The starting design is an antibody Fv set against a RidA family protein from an Actinomycetota bacterium. Every structure and binding effect described here is a computational prediction, not a measurement.

Target: MTGEAPLSDRLETPQMLAPAGLMTPRAHYSHGVATEEWVFVAGETATGPDGQLVGVDDITAQTTQTIANIATVLAEVGLGLGDVVSTTVYLPSFDHYRAFDAAYAAAFGEHRPARATLGCTLVHPALLVEIQAVAVRPRPSVP

Starting design: VH: QVQLVQSGAEVKKPGSSVKVSCKASGGNFKFALDSWVRQAPGQGLEWMGGINLPLGTTNYAQKFQGRVTITADESTSTAYMELSSLRSEDTAVYYCARLSFYRPQFAFWGQGTLVTVSS VL: DIQMTQSPSSLSASVGDRVTITCRASQSIGRRLNWYQQKPGKAPKLLIYAVSFLQSGVPSRFSGSGSGTDFTLTISSLQPEDFATYYCQQFSLYRTTFGQGTKVEIK

Folding the sequences together gives this model.
């Protein structure tokens, strides 16, 4: 219950997230935006902290790196993959869908976010996957 | 439930190396950060470095850069921390801690490994 | 690396006292702040994560507050089992640092 905290302490104005360990964006976006109840994670791709592609021609490696990047964004506000409620997955081809889905399932384990999976062109032809996520912030237990 | 079991205590001479193991049982070994924290007698907790298990990438505290190597073996669910060029001030309890990508806090700790460096 | 400074380094208190421990980061860390309890001979135990959320099994007498650079751990009514050393930590999946610790002793 939140009735006694100062209003400013309880209102988290939108917070743009710039995680250590991820590349600095080269375009007009934040890796994530946190509000009081929600965290919006940008469409992440298989970029390492230096901005280089991880896993050239390897959907499993790219999916693993992409989801590790999402986890890095969520950790900025104390959240993890278990707090993700929605993902949107963008694939340029369904030829390797099963390998993608296996890597995705390995990352989320028993947690199963609501998911959309779509075919589309990505901004760079070497990218095999992009994933956007929304997470929910837990509330403290109240007896 | 994740349990972390570390290798036993070691006594080492100055100038040598030590390699401490941390075996995980239960939980998902793959999607986690394995982190190493030491504590000298009567002193506080000091982060040494960690390995991002799914990616194999490492990050080390500047103080230990060049002396510490952290590795992992997925087939045995074991992470390792090796500290070289040991000195008497490296005498400490060495802990592994596991930070899950699902809940990113150091909720799981090994029992600690005492490393004593003496002539 | 981000420096974490705790205050005080030690304190003496009686059972039933309200105890307050502070932690200051050398630069803003948002809400990336955890608190740990450690008893002699044992591994640290996570108490509070992301400033204010209690880890499962932690009594409600523990609470945390703050943001940015200034953070506080409060024990509303100290119990005999609470005599321990407390550490703050700025956490990350990348790099992390701990405060130097605050020892809470029986008066």
């Amino acid at each position: 219950m939140t009735g006694e905290a100062p209003l400013s302490d309880r209102l988290e104005t939108p917070q743009m997230l710039a995680p250590a360990g991820l590349m600095t964006p080269r375009a007009h976006y934040s890796h994530g935006v946190a509000t009081e109840e929600w965290v919006f994670v940008a469409g992440e791709t298989a970029t390492g902290p230096d901005g280089q592609l991880v896993g050239v021609d390897d959907i499993t490696a790219q999916t693993t790196q992409t989801i590790a990047n999402i986890a890095t964004v969520l950790a900025e506000v104390g959240l993890g993959l278990g707090d993700v409620v929605s993902t949107t997955v963008y694939l340029p081809s369904f030829d390797h869908y099963r390998a993608f889905d296996a890597a995705y399932a390995a990352a989320f384990g028993e947690h199963r976010p609501a998911r959309a999976t779509l075919g589309c062109t990505l901004v760079h032809p070497a990218l095999l996957v992009e994933i956007q996520a929304v997470a929910v912030r837990p509330r403290p237990s109240v007896p | 439930q994740v349990q972390l079991v570390q290798s036993g205590a070691e006594v080492k001479k100055p100038g040598s190396s030590v390699k401490v193991s941390c075996k995980a049982s239960g939980g998902n070994f793959k999607f986690a950060l394995d982190s190493w924290v030491r504590q000298a007698p009567g002193q506080g907790l000091e982060w040494m470095g960690g390995i991002n298990l799914p990616l194999g990438t490492t990050n080390y505290a500047q103080k230990f850069q060049g002396r510490v190597t952290i590795t992992a073996d997925e087939s045995t669910s074991t992470a390792y921390m090796e500290l070289s060029s040991l000195r008497s001030e490296d005498t400490a309890v060495y802990y592994c801690a596991r930070l899950s990508f699902y809940r990113p806090q150091f909720a799981f700790w090994g029992q600690g490994t005492l490393v004593t460096v003496s002539s | 690396d981000i420096q974490m400074t705790q205050s005080p380094s030690s304190l003496s208190a009686s059972v039933g006292d309200r105890v307050t421990i502070t932690c200051r980061a050398s630069q803003s860390i948002g809400r990336r702040l955890n608190w740990y309890q450690q008893k002699p001979g044992k591994a640290p135990k996570l108490l509070i994560y992301a400033v204010s959320f209690l880890q499962s099994g932690v009594p409600s007498r523990f609470s945390g507050s703050g943001s940015g650079t200034d953070f506080t751990l409060t024990i509303s009514s100290l119990q005999p089992e609470d005599f321990a050393t407390y550490y703050c930590q700025q956490f990350s999946l990348y790099r992390t640092t701990f405060g130097q610790g605050t020892k809470v002793e029986i008066k």

H: and L: mark the binder's heavy and light chains, and unprefixed residues belong to the target. Numbering is sequential along each chain.

The Fv sits over the target helix that carries Thr64 to Glu76 and the turn that follows. CDR-H3 lies along Gly78 to Gly82, making backbone hydrogen bonds to Leu81 and Gly82. H:Phe31 and H:Leu55 cover the Thr64 end of the helix, while L:Leu93 rests on Ala71 and Ala75 and L:Arg32 pairs with Glu76. This design is the first parent.

## Mutant 1

The mutations are H:Pro104Tyr, L:Arg32Thr and L:Tyr94Trp. The proline lies against Gly78 to Gly80, the arginine forms the Glu76 salt bridge, and the tyrosine touches Ala20 and Gly21.

Following these mutations, the complex shows severely impaired predicted binding, and no reliable pose emerges. Losing a charge pair while enlarging two contact residues may be responsible, but the effects cannot be separated.

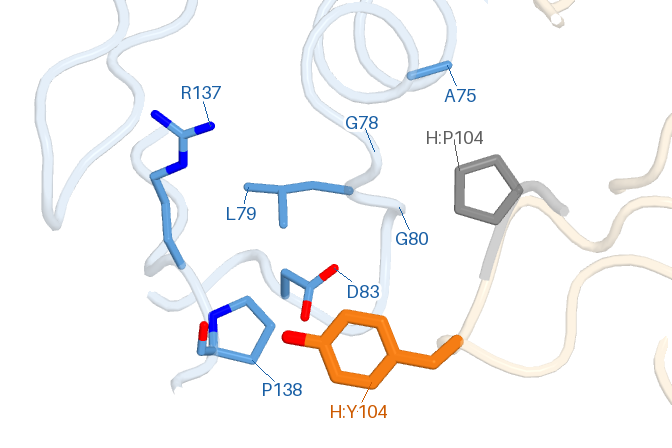
H:Pro104Tyr laid onto the parent's pose near Gly78 to Gly80, with the old side chain gray, the new one orange and target residues blue. Each close-up shows one of several predicted models, with close polar atoms joined by dashes; some don't hold up in repeat predictions, and the text doesn't count them.

## Mutant 2

This mutant combines H:Tyr102Arg, H:Arg103Ser and L:Leu93Phe. H:Tyr102 nestles against Leu81, Ala107 and Phe108, H:Arg103 grazes Gly80, Gly82 and Asp83, and L:Leu93 covers Ala71 and Ala75.

Our calculations indicate that the combination strongly disfavors complex formation. The binder cannot be placed with confidence. One plausible cost is putting a charge into the nonpolar patch around Leu81.

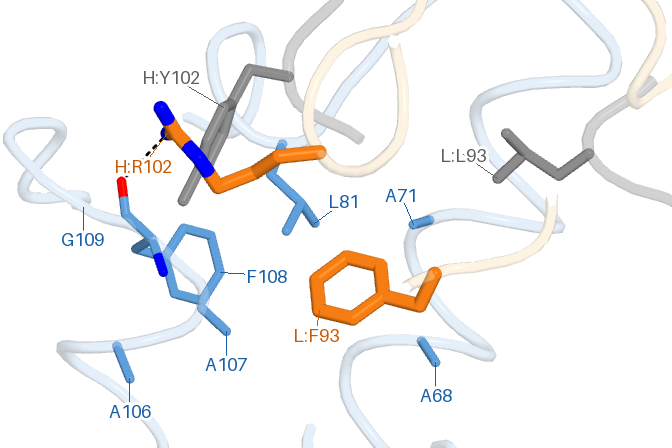
H:Tyr102Arg and L:Leu93Phe with Ala71, Leu81, Ala107 and Phe108.

## Mutant 3

H:Leu55Asp replaces a leucine resting on Thr64, Gln65 and Ala68, and L:Tyr94Lys replaces the ring beside Ala20 and Gly21.

When you put both into the binder, predicted affinity falls sharply and the pose becomes uncertain. Each trades a packing side chain for a charge that probably finds no partner there.

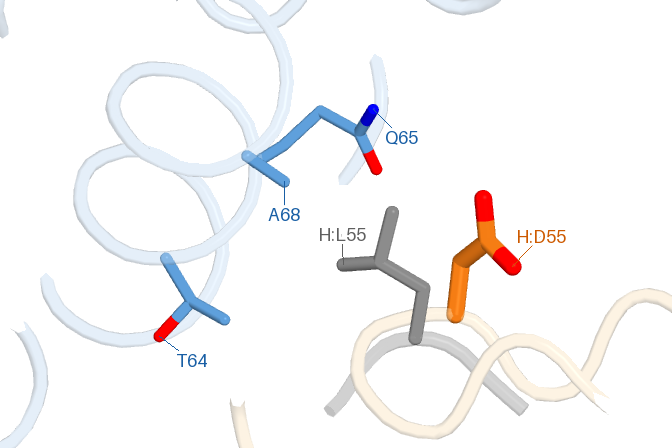
H:Leu55Asp with Thr64, Gln65 and Ala68.

## Mutant 4

L:Tyr49Arg alters a framework residue that just brushes Gly78. L:Phe91Tyr adds a hydroxyl to a ring lying against the same glycine.

Following the pair, modelled binding is badly impaired, with no dependable pose. Gly78 has no side chain to satisfy the added polarity, which may explain the loss.

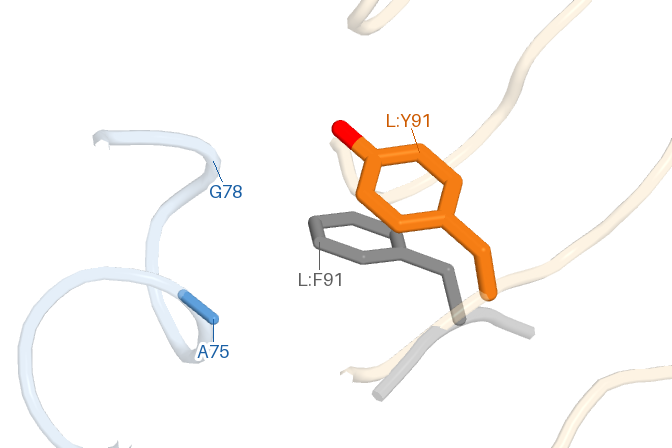
L:Phe91Tyr with Ala75 and Gly78.

## Mutant 5

Here H:Phe29Ser joins L:Gly30Ser. The phenylalanine has no stable target contact, and the glycine only skims Gln15.

Our calculations indicate that these mutations favor complex formation, and the mutant becomes the parent. L:Ser30 hydrogen-bonds to Gln15, H:Arg103 gains a hydrogen bond to the Gly82 backbone, and H:Ser29 stays off the target. A small hydroxyl reaching a glutamine amide is a reasonable explanation, though neither mutation is tested alone.

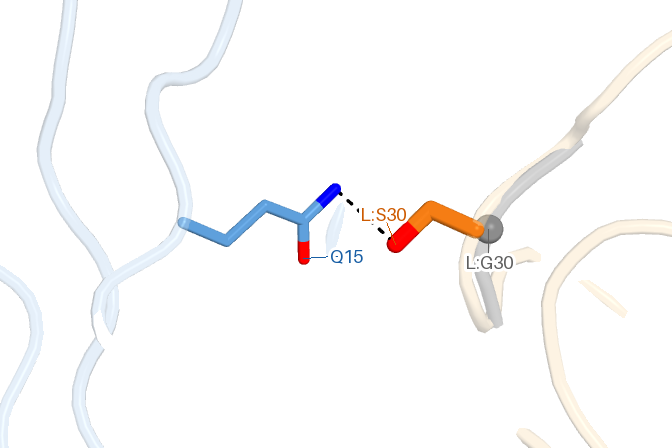
L:Gly30Ser with Gln15.

## Mutant 6

L:Phe91Tyr returns by itself. In this parent the phenylalanine lightly touches Ala75 and Gly78.

When you put it into the binder, predicted affinity falls. The tyrosine keeps only a faint contact with Gly78, so its hydroxyl seems to add bulk and polarity without gaining a hydrogen bond to the target.

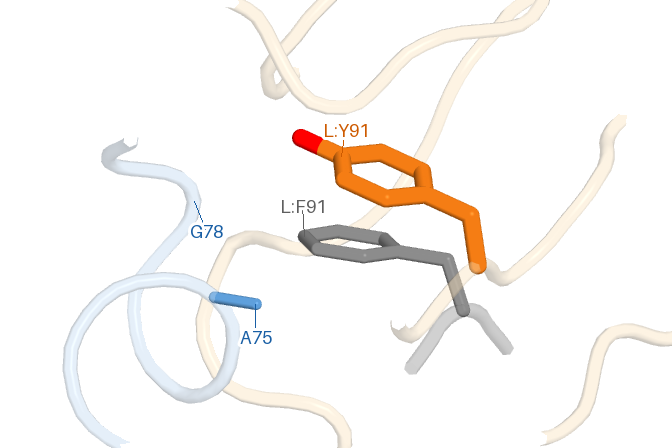
L:Phe91Tyr with Ala75 and Gly78.

## Mutant 7

H:Asn28Thr and H:Lys30Asn in CDR-H1 come with H:Ala107Gln in CDR-H3. None of the old residues holds a steady contact with the target.

Following these mutations, the complex shows improved predicted binding, and all three pass into the new parent. The new side chains also stay clear of the target, so contacts do not explain the gain.

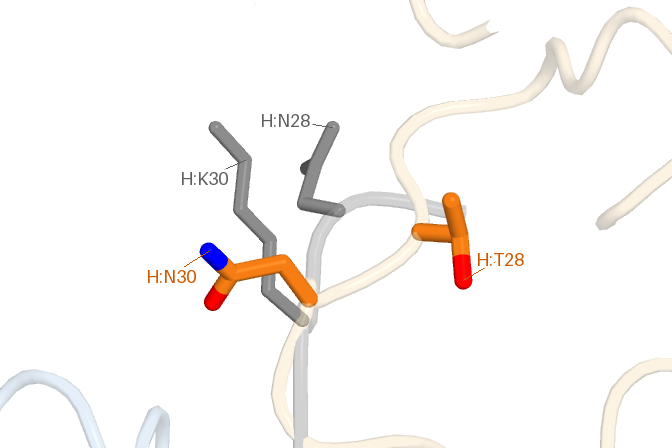
H:Asn28Thr and H:Lys30Asn, with no target residue near enough to draw.

## Mutant 8

H:Phe31Val shrinks a side chain that now spans Thr64, Leu81 and Ala107.

Our calculations indicate that this single mutation strongly disfavors complex formation, leaving no trustworthy pose. Valine is hydrophobic too, but is probably too short to bridge these separate stretches of the target.

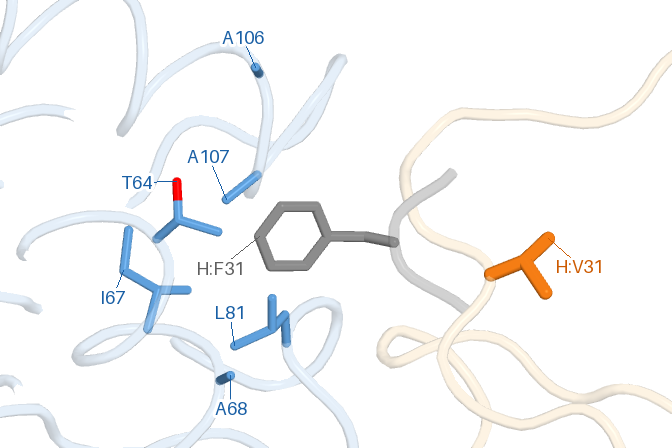
H:Phe31Val with Thr64, Leu81 and Ala107.

## Mutant 9

H:Phe31Val is now paired with H:Tyr102Ala. Beside the H:Phe31 site, the tyrosine contacts Leu81, Ala107 and Phe108, and its backbone bonds to Leu81 and Gly82.

When you put both into the binder, predicted affinity drops steeply and no pose is convincing. The valine alone does as much, so little can be learned about the alanine.

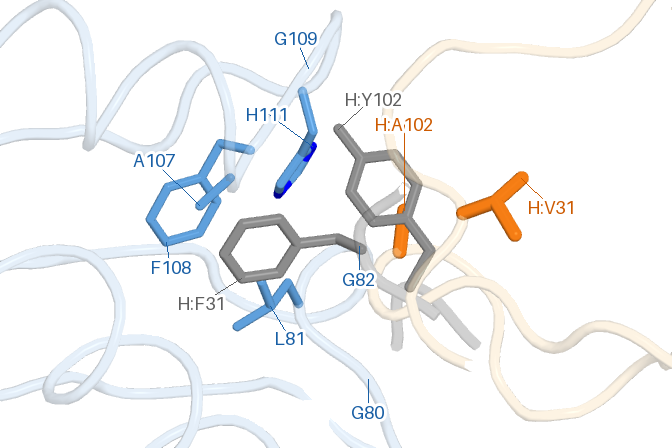
H:Tyr102Ala and H:Phe31Val with Leu81, Gly82, Ala107 and Phe108.

## Mutant 10

The mutations are H:Phe101Ile, H:Tyr102Phe and L:Leu93Phe. H:Phe101 rests on Ala71 and bonds backbone to backbone with Leu81. H:Tyr102 occupies the patch by Phe108, and L:Leu93 covers Ala71 and Ala75.

Following these swaps, computed binding is greatly impaired and the placement is unreliable. All three sites remain hydrophobic, which suggests that shape matters, though no one mutation can be blamed.

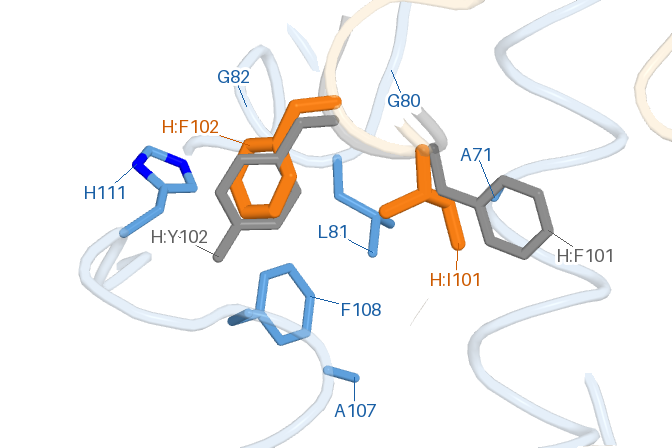
H:Tyr102Phe and H:Phe101Ile with Ala71, Leu81 and Phe108.

## Mutant 11

H:Leu55Phe enlarges the residue on Thr64, Gln65 and Ala68. L:Leu54Phe alters one that scarcely reaches Ser141.

Our calculations indicate that the pair heavily disfavors complex formation. H:Phe55 keeps Thr64 and Gln65 but loses Ala68, while L:Phe54 remains marginal. The pose shifts, taking H:Phe31 off Thr64 and L:Leu93 off both alanines, and new contacts elsewhere do not compensate. The ring at H:55 may be too bulky to seat on the helix.

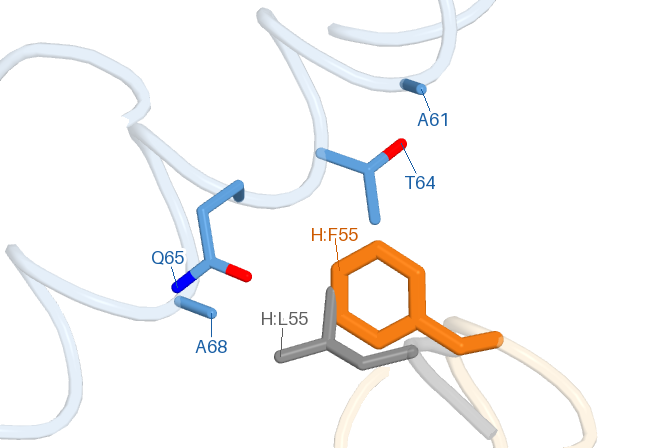
H:Leu55Phe with Thr64, Gln65 and Ala68.

## Mutant 12

H:Pro54Ala changes a proline in glancing contact with Thr64, and L:Arg32Lys changes the salt-bridge partner of Glu76.

When you put these into the binder, predicted affinity falls a long way. Yet the lysine keeps the salt bridge and the alanine still grazes Thr64, while L:Leu93 loses Ala71. The contacts explain little of so large a drop, and the proline's rigidity or arginine's broader charged group may matter.

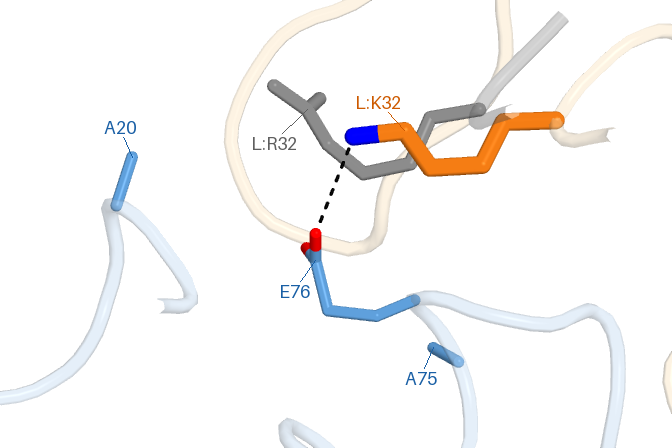
L:Arg32Lys with Ala75 and Glu76.

## Mutant 13

H:Pro104Tyr is combined with L:Ser30Thr. The proline lies on Gly78 and Leu79, and the serine hydrogen-bonds to Gln15.

Following the two mutations, predicted binding is markedly impaired. H:Tyr104 contacts Ala75 and Gly78, and L:Thr30 leaves Gln15 to bond with the backbone and side chain of Glu76. L:Arg32 loses its packing against Glu76, H:Phe101 loses Ala71, and H:Tyr102 loses Phe108. The new hydrogen bonds apparently cannot offset this disturbance.

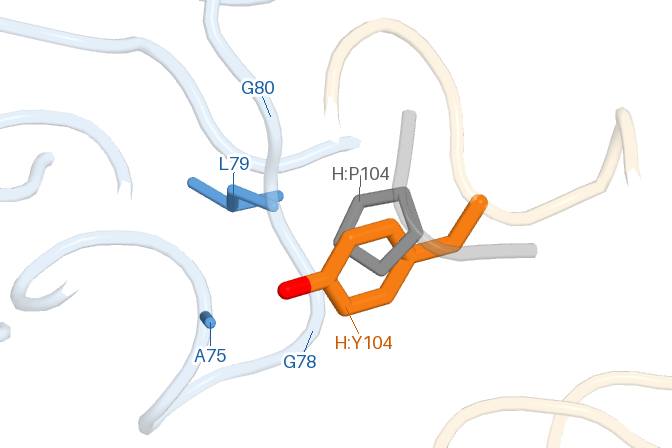
H:Pro104Tyr with Ala75 and Gly78 to Gly80.

## Mutant 14

This mutant carries H:Phe101Leu, L:Ser30Tyr and L:Phe53Val. The old residues contact Ala71 and Leu81, Gln15, and Pro138 to Pro140, respectively.

Our calculations indicate that the set strongly disfavors complex formation. H:Leu101 preserves the Ala71 contact and the Leu81 backbone bond, but neither light-chain replacement holds on to the target. H:Tyr102 also slips off Phe108, and L:Leu93 off Ala71. The lost light-chain contacts are a likely cost, although the leucine may contribute.

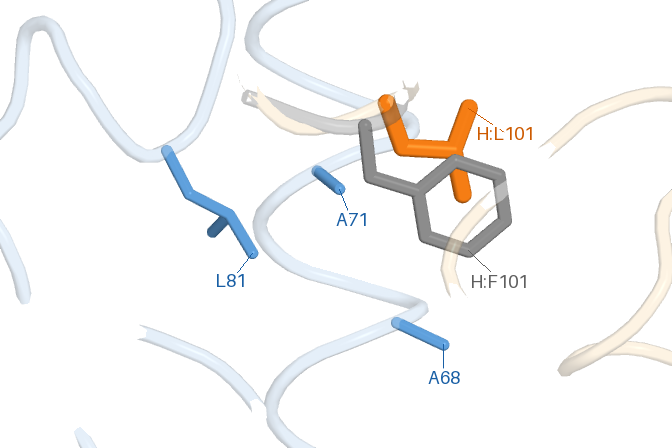
H:Phe101Leu with Ala68, Ala71 and Leu81.

## Mutant 15

H:Leu55Phe comes with L:Phe53Gly and L:Leu93Arg. H:Leu55 sits on Thr64, Gln65 and Ala68, L:Phe53 on Pro138 to Pro140, and L:Leu93 on Ala71 and Ala75.

When you put all three into the binder, predicted affinity plunges and no credible pose remains. Added bulk, a missing ring and a charge over two alanines could each play a part.

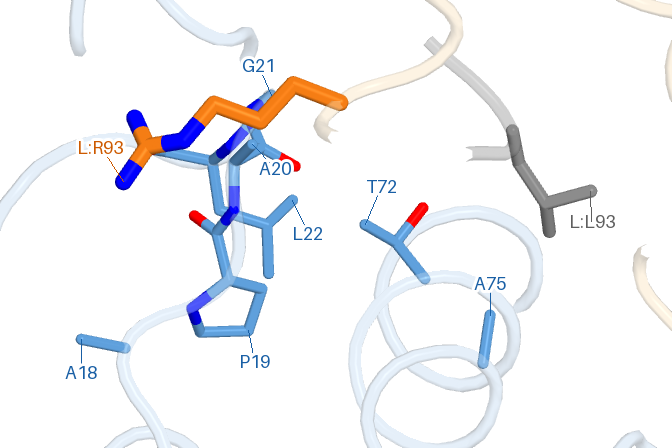
L:Leu93Arg laid onto the parent's pose near Gly21, Thr72 and Ala75.

## Mutant 16

H:Tyr102Met is the only mutation. The tyrosine contacts Leu81, Ala107 and Phe108, with backbone bonds to Leu81 and Gly82.

Following H:Tyr102Met, the complex shows improved predicted binding, and this mutant becomes the parent. Methionine keeps the backbone bonds and the Leu81 and Phe108 contacts, trading Ala107 for His111. Its flexible nonpolar chain probably fits this patch better than a rigid ring. Elsewhere, H:Phe31 picks up Ala106, L:Phe53 loses Pro140, and L:Arg31 gains Leu11 while leaving the like-charged Arg137.

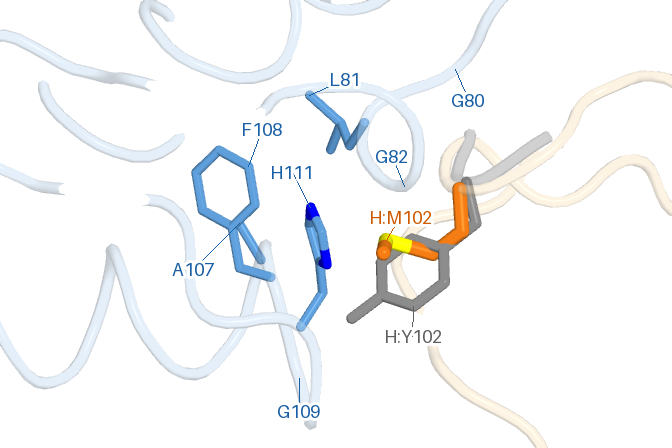
H:Tyr102Met with Leu81, Gly82, Phe108 and His111.

## Mutant 17

H:Phe101Val shortens the residue that touches Ala71 and bonds to Leu81. L:Tyr94Arg replaces the ring against Gly21.

Our calculations indicate that the pair strongly disfavors complex formation. H:Val101 keeps the backbone bond but loses Ala71, while L:Arg94 still reaches Gly21. The pose shifts and H:Phe31 loses Ala106. Valine may be too short to brace the loop against the helix, but the arginine's share is unknown.

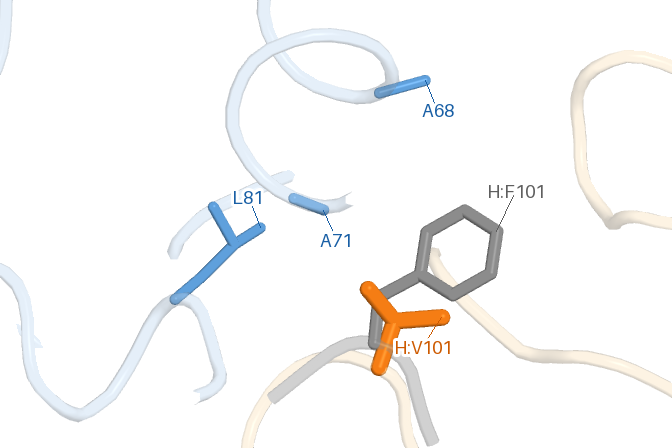
H:Phe101Val with Ala68, Ala71 and Leu81.

## The final design

Mutant 16 is the best overall, with a confidently modelled interface and far better predicted binding than the start. It carries H:Asn28Thr, H:Phe29Ser, H:Lys30Asn, H:Tyr102Met, H:Ala107Gln and L:Gly30Ser.

Final design: VH: QVQLVQSGAEVKKPGSSVKVSCKASGGTSNFALDSWVRQAPGQGLEWMGGINLPLGTTNYAQKFQGRVTITADESTSTAYMELSSLRSEDTAVYYCARLSFMRPQFQFWGQGTLVTVSS VL: DIQMTQSPSSLSASVGDRVTITCRASQSISRRLNWYQQKPGKAPKLLIYAVSFLQSGVPSRFSGSGSGTDFTLTISSLQPEDFATYYCQQFSLYRTTFGQGTKVEIK

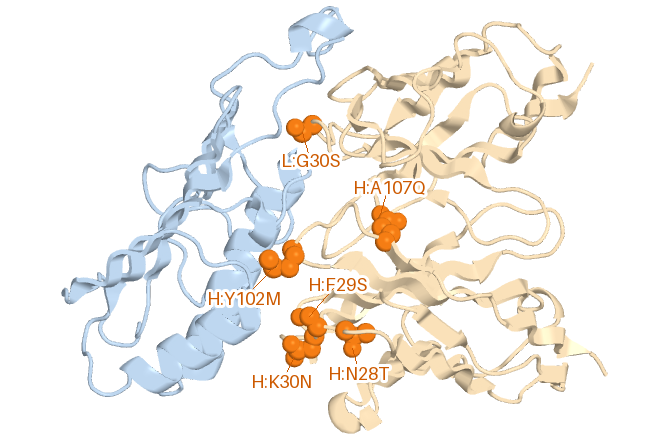
The whole final complex, with the target pale blue, the binder pale orange and side chains that differ from the start as orange spheres.

## What the target wants

The predictions favor a CDR-H3 backbone that hydrogen-bonds to Leu81 and Gly82, surrounded by closely fitted nonpolar side chains. The clearest evidence, from single mutations, supports a large ring at H:31 across Thr64, Ala106 and Ala107, and a flexible methionine at H:102 against Leu81, Phe108 and His111. Phenylalanine is also preferred to tyrosine at L:91.

Evidence from combined mutations supports keeping H:Phe101 on Ala71, compact H:Pro104 on the turn, leucines at H:55 and L:93 along the helix, and L:Tyr94 by Gly21. The polar contacts in the best model are L:Ser30 with Gln15, L:Arg32 with Glu76, and H:Arg103 with the Gly82 backbone and Asp83.

The predictions argue against shrinking H:Phe31 and, less directly, against putting charges on the nonpolar patches or larger rings at H:55, H:104 and L:93. Even conservative swaps deserve caution, since a mutant can keep its salt bridge or backbone bond and still be predicted to bind far worse.